The target was a DUF3990 domain-containing protein from Prevotella, possibly one domain of it: MILYHGSNQIIEQIDLSKGRKGKDFGQGFYLSDSFEQAKLMAENTVARMECGESCITKFEFDDNLLHSPVDVKVKLFTEYNIEWARFIIANRNNRSTSAIHNYDIVYGPIADDRVGLQLQRYRQQYISLEQLVEELKYKRPTFQYFFGTEKAICHLIIMKG

The starting design was an 83-residue minibinder: MSRANRRVARMLEEVAERATREIRESDPADYDDIIDNVIEQIGRLIKLYAYLDGVSEEEAQRRLLPYIDRALDAVYRQLEAMQ

Here is the predicted structure of the unmutated complex.
Amino acid sequence: MILYHGSNQIIEQIDLSKGRKGKDFGQGFYLSDSFEQAKLMAENTVARMECGESCITKFEFDDNLLHSPVDVKVKLFTEYNIEWARFIIANRNNRSTSAIHNYDIVYGPIADDRVGLQLQRYRQQYISLEQLVEELKYKRPTFQYFFGTEKAICHLIIMKG
Amino acid sequence: MSRANRRVARMLEEVAERATREIRESDPADYDDIIDNVIEQIGRLIKLYAYLDGVSEEEAQRRLLPYIDRALDAVYRQLEAMQ
Repeated sequence: MILYHGSNQIIEQIDLSKGRKGKDFGQGFYLSDSFEQAKLMAENTVARMECGESCITKFEFDDNLLHSPVDVKVKLFTEYNIEWARFIIANRNNRSTSAIHNYDIVYGPIADDRVGLQLQRYRQQYISLEQLVEELKYKRPTFQYFFGTEKAICHLIIMKG
Repeated sequence: MSRANRRVARMLEEVAERATREIRESDPADYDDIIDNVIEQIGRLIKLYAYLDGVSEEEAQRRLLPYIDRALDAVYRQLEAMQ
């Protein structure tokens, strides 16, 4: 399958240490299977960094690895749910250099800004679990692919052009 | 409502007003940081209330919850408006 990375520059070599801390699945390399989503990611990166231009890098990835993993540990979240919500909250609150999980690859929903706010309200105990579940059950997720280790990124092949 | 309650409740309203203005003036790439700052400011106001009223932070949070909810609902509606 083809995965896309949106940035303010073309990726010639993946550098896991350059990933932002406190992201949904931790510090690592994030990809989308949607060109349109990757374009939005690129535009957001240009706006945040205030330099470069919107760039999309393509990767070839064998998606059989998600369901029949070899030499990698994979976590799959197929929907917004409490397991996913707790995972997101834990990773977003991790400002250390040490990961809080040992997955090489994570697949799951993106928390947009409104979902992110409600997750923080739940974490702070400002809303109940019941209120959070009600908020999530009608939303259709957009998905992301996280590659957190050197073993994971070895399965990504940069596509030229 | 105590005088401390009214003062902190107004400060919560001001947090929301600043955050919603900041969201309107910023790119979506900044919204996560704006939200984090709001959450931090609310935490500081809970501690301030606890200090002023001589109660635990848990009790302060319980007393402030209606004002916290109003503030965060305003932020939520502003994020929704930016779609």

The site centered on a target helix carrying D113, R114, L117, Q120 and R121, followed by a loop bearing Y126. The binder laid its second and third helices across this mix of charged and hydrophobic side chains, while a loop just before its second helix approached the target's A47. Nothing was measured in a lab: both the structures and the effect of each replacement were computed.

## D36→W

In the binder's second helix, D36 made a hydrogen bond to the target's Q120. Replacing it with tryptophan was predicted to weaken binding greatly. The candidate could not be placed reliably on the target, so it is only a guess that the large ring lacked room.

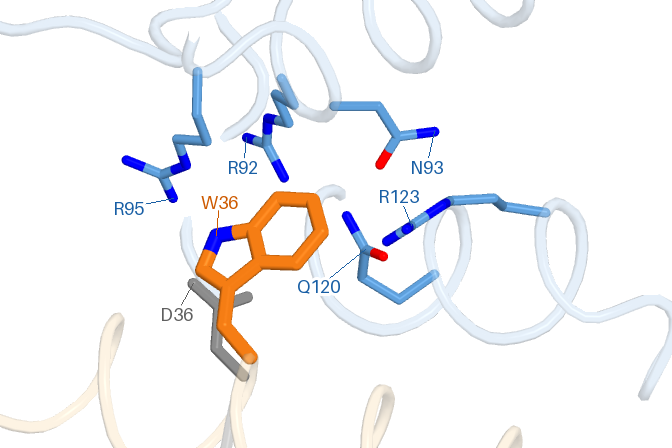
D36→W, with the old side chain in gray, the new one in orange, and target residues including R92, Q120 and R123 in blue. Only one of the repeated predictions is pictured each time, with dashes for its possible hydrogen bonds; only those that persist from model to model count as bonds in the text.

## L72→I

L72, in the binder's third helix, rested against the target's R121 and Y126. With isoleucine there, predicted affinity fell sharply, and no dependable complex emerged. Isoleucine matches leucine in size but branches closer to the backbone, which may have suited this helical position poorly.

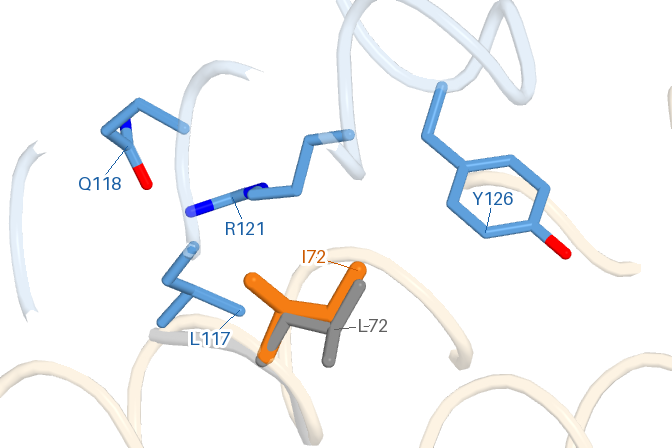
L72→I laid onto the earlier design's pose, with target residues L117, Q118, R121 and Y126.

## I35→V

The binder's I35 touched D113 and L117 on the target. Trimming it to valine was computed to be highly unfavorable. The binding geometry became uncertain, leaving no contacts to interpret, though the shorter side chain may have covered L117 less well.

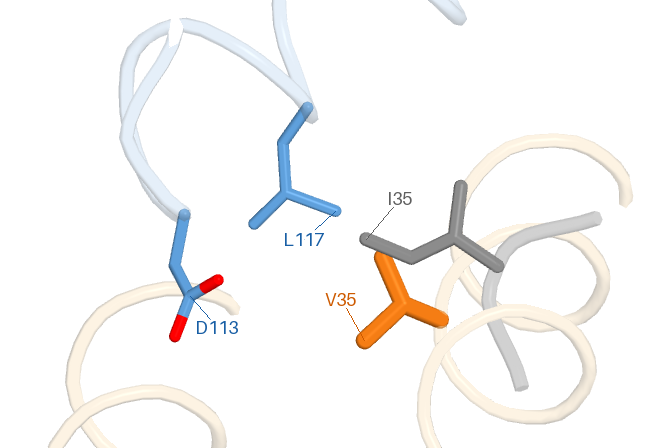
I35→V beside the target's D113 and L117.

## I39→F

Still on the starting design, phenylalanine replaced I39, a second-helix residue lying against the target's Q120 and Q124. This candidate was a better predicted binder and became the best design so far.

The ring kept both neighbors and also reached the target's L117, R121 and Y126, probably filling space that isoleucine had left open. Elsewhere, binder Y76 gained a hydrogen bond to target K139, while binder I35 lost contact with D113 and binder D36 lost its hydrogen bond to Q120.

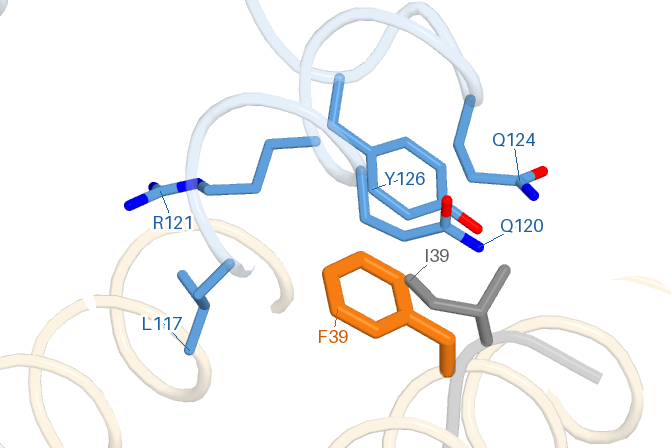
I39→F among the target's L117, Q120, R121, Q124 and Y126.

## D69→Y

D69, on the binder's third helix, formed a salt bridge with the target's R121. Tyrosine lowered predicted affinity and was not kept. It hydrogen-bonded to the backbone of target Y126 and touched I127, but these contacts apparently did not repay the lost charge pair.

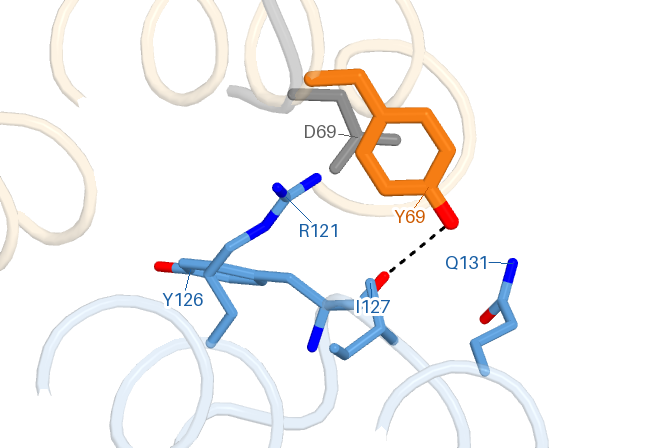
D69→Y with target residues R121, Y126, I127 and Q131.

## L72→F

Phenylalanine was next tried in place of the binder's L72, against target R121 and Y126. Predicted binding was essentially unchanged, and leucine stayed. The ring preserved both contacts and added the target's L117. Since a larger residue fitted, isoleucine's trouble had more likely been shape than volume.

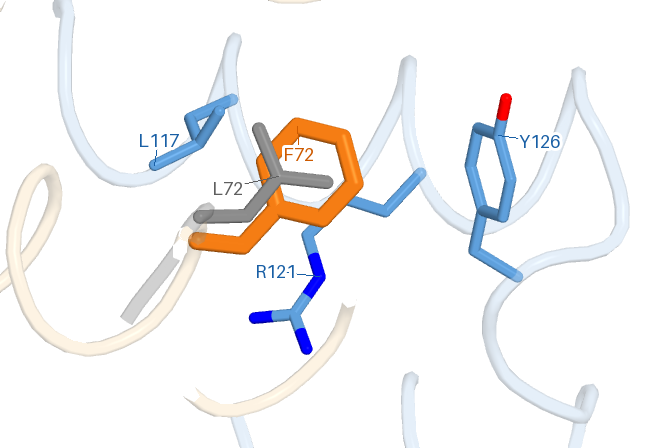
L72→F next to the target's L117, R121 and Y126.

## D32→R

Early in the binder's second helix, D32 only grazed the target's R20 and D113. Reversing its charge with arginine was computed to be favorable, and the replacement was carried forward.

R32 made a hydrogen bond to the backbone of G22 in a target loop, although it also came near the positive charge of target R92. The longer reach, perhaps helped by removing an acid near D113, seems to have outweighed that repulsion.

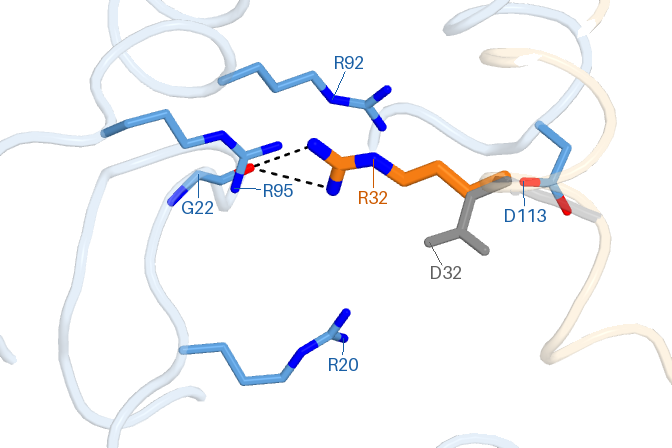
D32→R with the target's R20, G22, R92, R95 and D113.

## R32→E

Glutamate then replaced the binder's new R32, which had bonded to target G22 and sat near R92. The result was a poorer predicted binder. Like the original aspartate, E32 merely brushed the target's R20 and D113, suggesting that a longer acid was no substitute for a side chain able to donate a hydrogen bond.

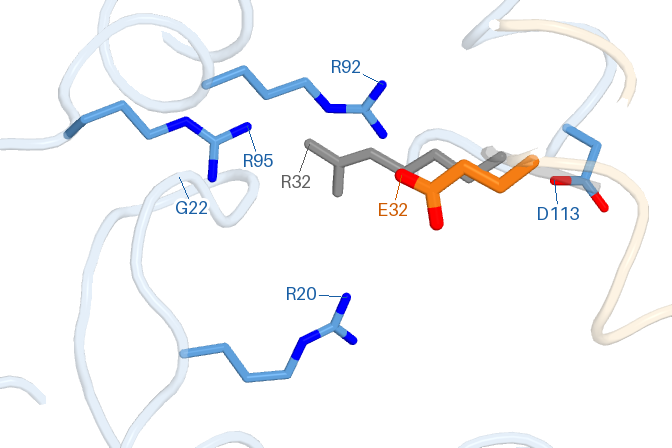
R32→E with target residues including R20, G22, R92 and D113.

## R32→N

The same arginine, with its bond to the target's G22, was exchanged for neutral asparagine. Predicted affinity dropped steeply, so R32 remained. The binder adopted a different pose, in which N32 hydrogen-bonded to target N102 and touched Y103. Asparagine may have been too short to reach G22, though that alone does not explain why it fared so poorly.

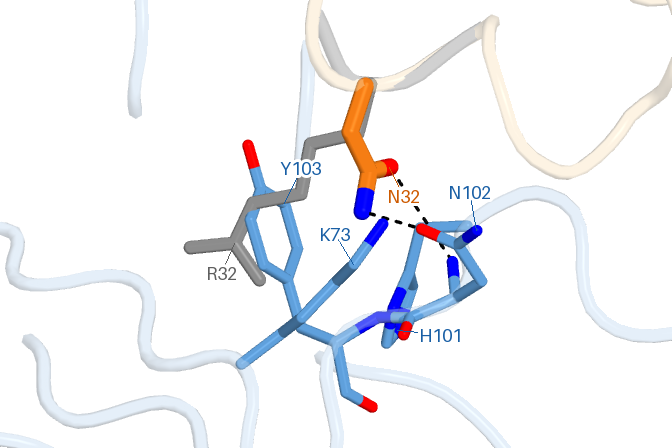
R32→N with the old binder laid onto the new pose, near the target's K73, H101, N102 and Y103.

## Y76→I

The binder's Y76 projected from the third helix onto the target's R114 and Q118. Isoleucine here was predicted to weaken binding severely and was set aside. I76 touched target L117 instead, as did the binder's L72. Extra hydrophobic contact there apparently could not replace the reach and broad face of tyrosine.

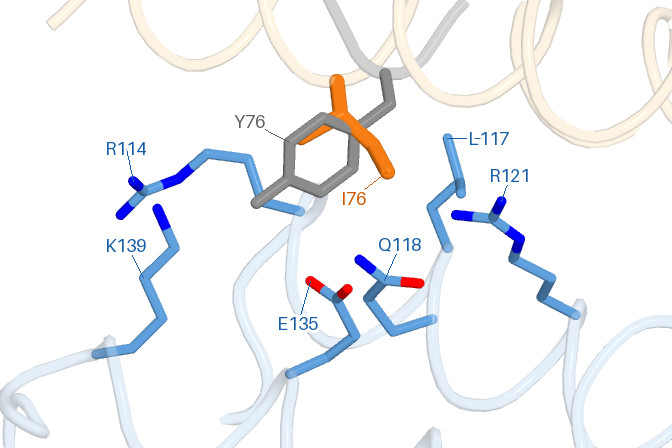
Y76→I amid target residues including R114, L117, Q118, E135 and K139.

## D27→F

D27, in the binder loop before the second helix, made only glancing contact with the target's A47. Phenylalanine left predicted affinity about where it was and was not adopted. The ring found no consistent partner on the target, which probably explains its lack of effect.

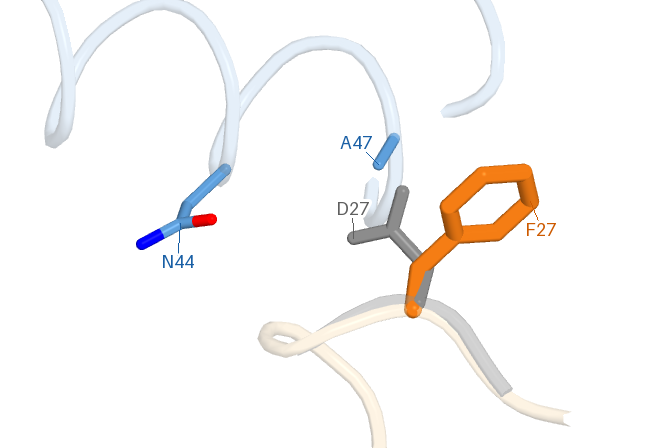
D27→F with the target's N44 and A47.

## D27→L

Leucine also took the place of binder D27, at the fringe of target A47. This replacement was computed to be roughly neutral, leaving the best design so far unchanged. L27 did settle against A47, but that small hydrophobic contact seemed to add little.

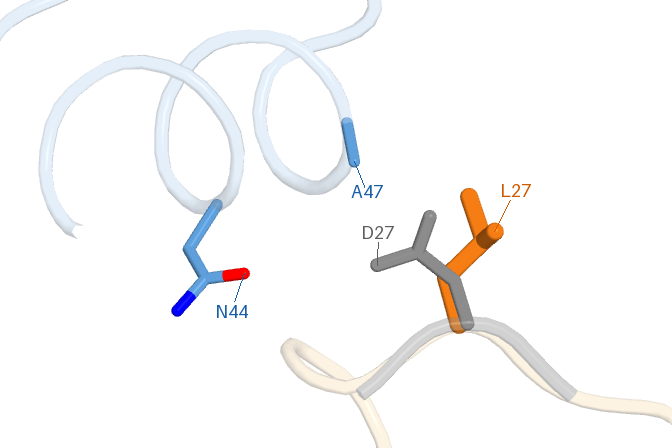
D27→L alongside target residues N44 and A47.

## D27→H

Another candidate exchanged the binder's D27, still just skimming target A47, for histidine. Predicted affinity rose, and H27 joined F39 and R32 in the best design so far. Histidine lay against both N44 and A47 of the target. Its compact, polar ring may have matched this partly polar patch better than either hydrophobic residue had.

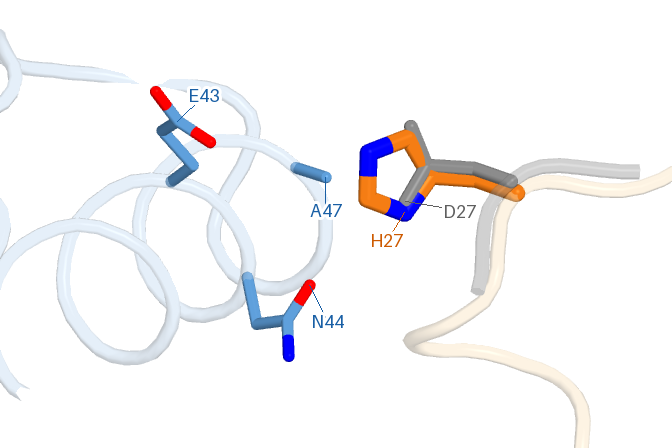
D27→H near the target's E43, N44 and A47.

## Y76→K

In this design, the binder's Y76 touched target R114 and Q118 and also hydrogen-bonded to E135 and K139. Lysine was computed to be unfavorable, so tyrosine stayed.

K76 scarcely reached E135, and the target's R114 lost both its contact with binder L79 and its hydrogen bond with binder Q83. Together with the isoleucine result, this suggested that the position needed a ring to pack with, perhaps aided by a hydroxyl at its tip.

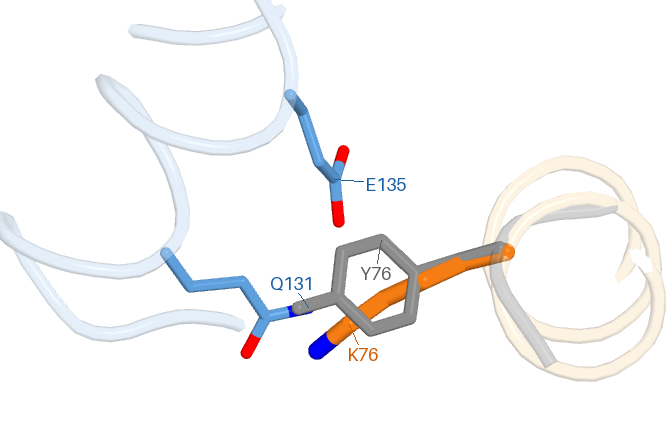
Y76→K with the old binder laid onto the new pose, showing the target's Q131 and E135.

## L79→K

Near the end of the binder's third helix, L79 nestled against the target's D113 and R114. The lysine candidate was a far poorer predicted binder and was dropped. Its placement was too uncertain to show why, but a positive charge beside R114 was plausibly a poor trade for leucine's packing.

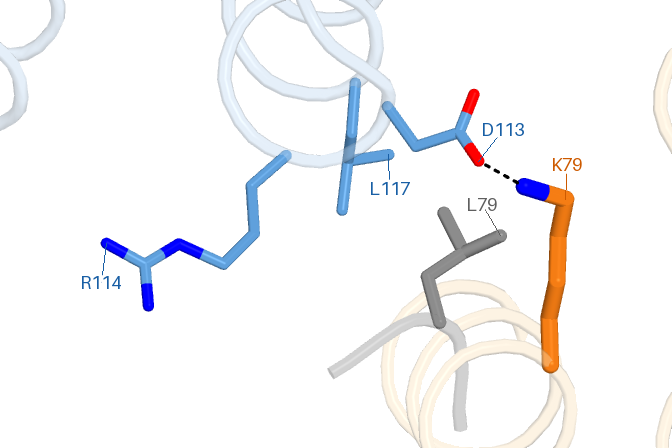
L79→K with target residues D113, R114 and L117.

## I68→G

I68, also in the third helix, was among the binder's hydrophobic residues surrounding target Y126. Removing its side chain with glycine was predicted to weaken binding, and isoleucine was retained.

G68 hardly met Y126, and the binder's F39, I42 and I46 lost their contacts with that ring too. I68 probably helped hold the whole pocket together, and glycine may also have loosened the helix.

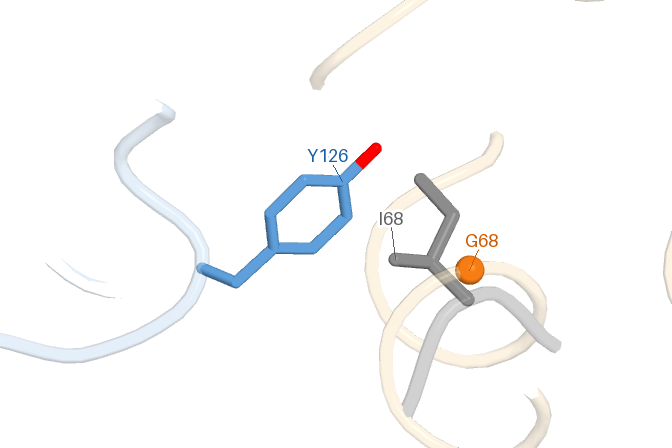
I68→G beside the target's Y126.

## L79→W

Tryptophan replaced the binder's L79 where it met target D113 and R114. Predicted affinity fell a long way, and the replacement was not kept.

W79 touched D113 and L117 but no longer R114. Binder I35 also lost its contact with D113, binder Y76 lost its hydrogen bond to target E135, and binder R32 no longer sat near target R95. The bulky ring may have nudged the surrounding interface out of place.

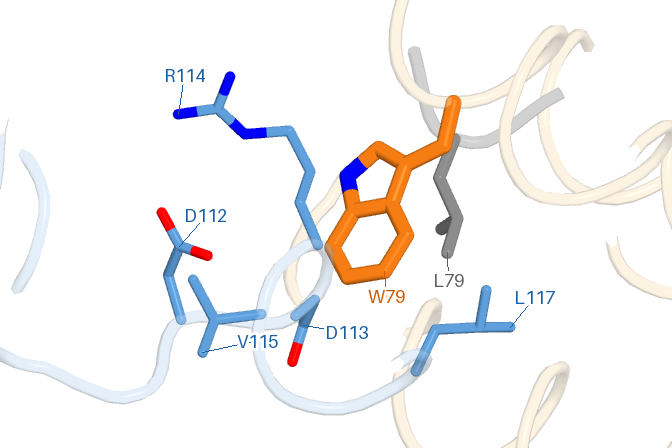
L79→W among target residues including D113, R114 and L117.

## The resulting design

The best design overall combined D27→H, D32→R and I39→F. It was a far better predicted binder than the start, with a confidently modelled interface.

Its sequence was: MSRANRRVARMLEEVAERATREIRESHPADYRDIIDNVFEQIGRLIKLYAYLDGVSEEEAQRRLLPYIDRALDAVYRQLEAMQ

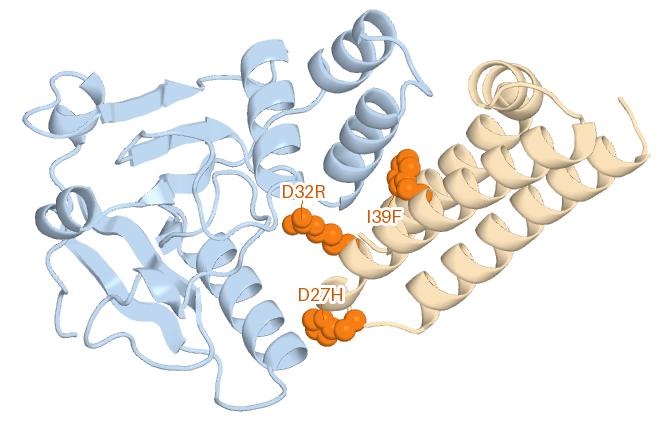
The whole final complex, with the target in pale blue, the binder in pale orange and side chains that differ from the start as orange spheres.

## What this target wants

The predictions favored close hydrophobic packing around the target's L117 and Y126. On the binder, that meant an aromatic ring at 39 spanning both, isoleucine at 35 and 68, and leucine or phenylalanine at 72. The binder's I42, I46 and L65 completed the pocket for Y126 but were never varied.

Around that core, they favored an acid at binder position 69 facing target R121, tyrosine at 76 reaching toward E135 and K139, and leucine at 79 against D113 and R114. At the edges, arginine at binder position 32 reached the target's G22 backbone, and histidine at 27 covered N44 and A47.

They disfavored tryptophan at binder positions 36 and 79, lysine at 76 and 79, isoleucine at 72 and 76, smaller residues at 35 and 68, an acid or asparagine at 32, and trading the salt bridge at 69 for tyrosine. New contacts alone did not guarantee better predicted binding, particularly when they displaced existing ones.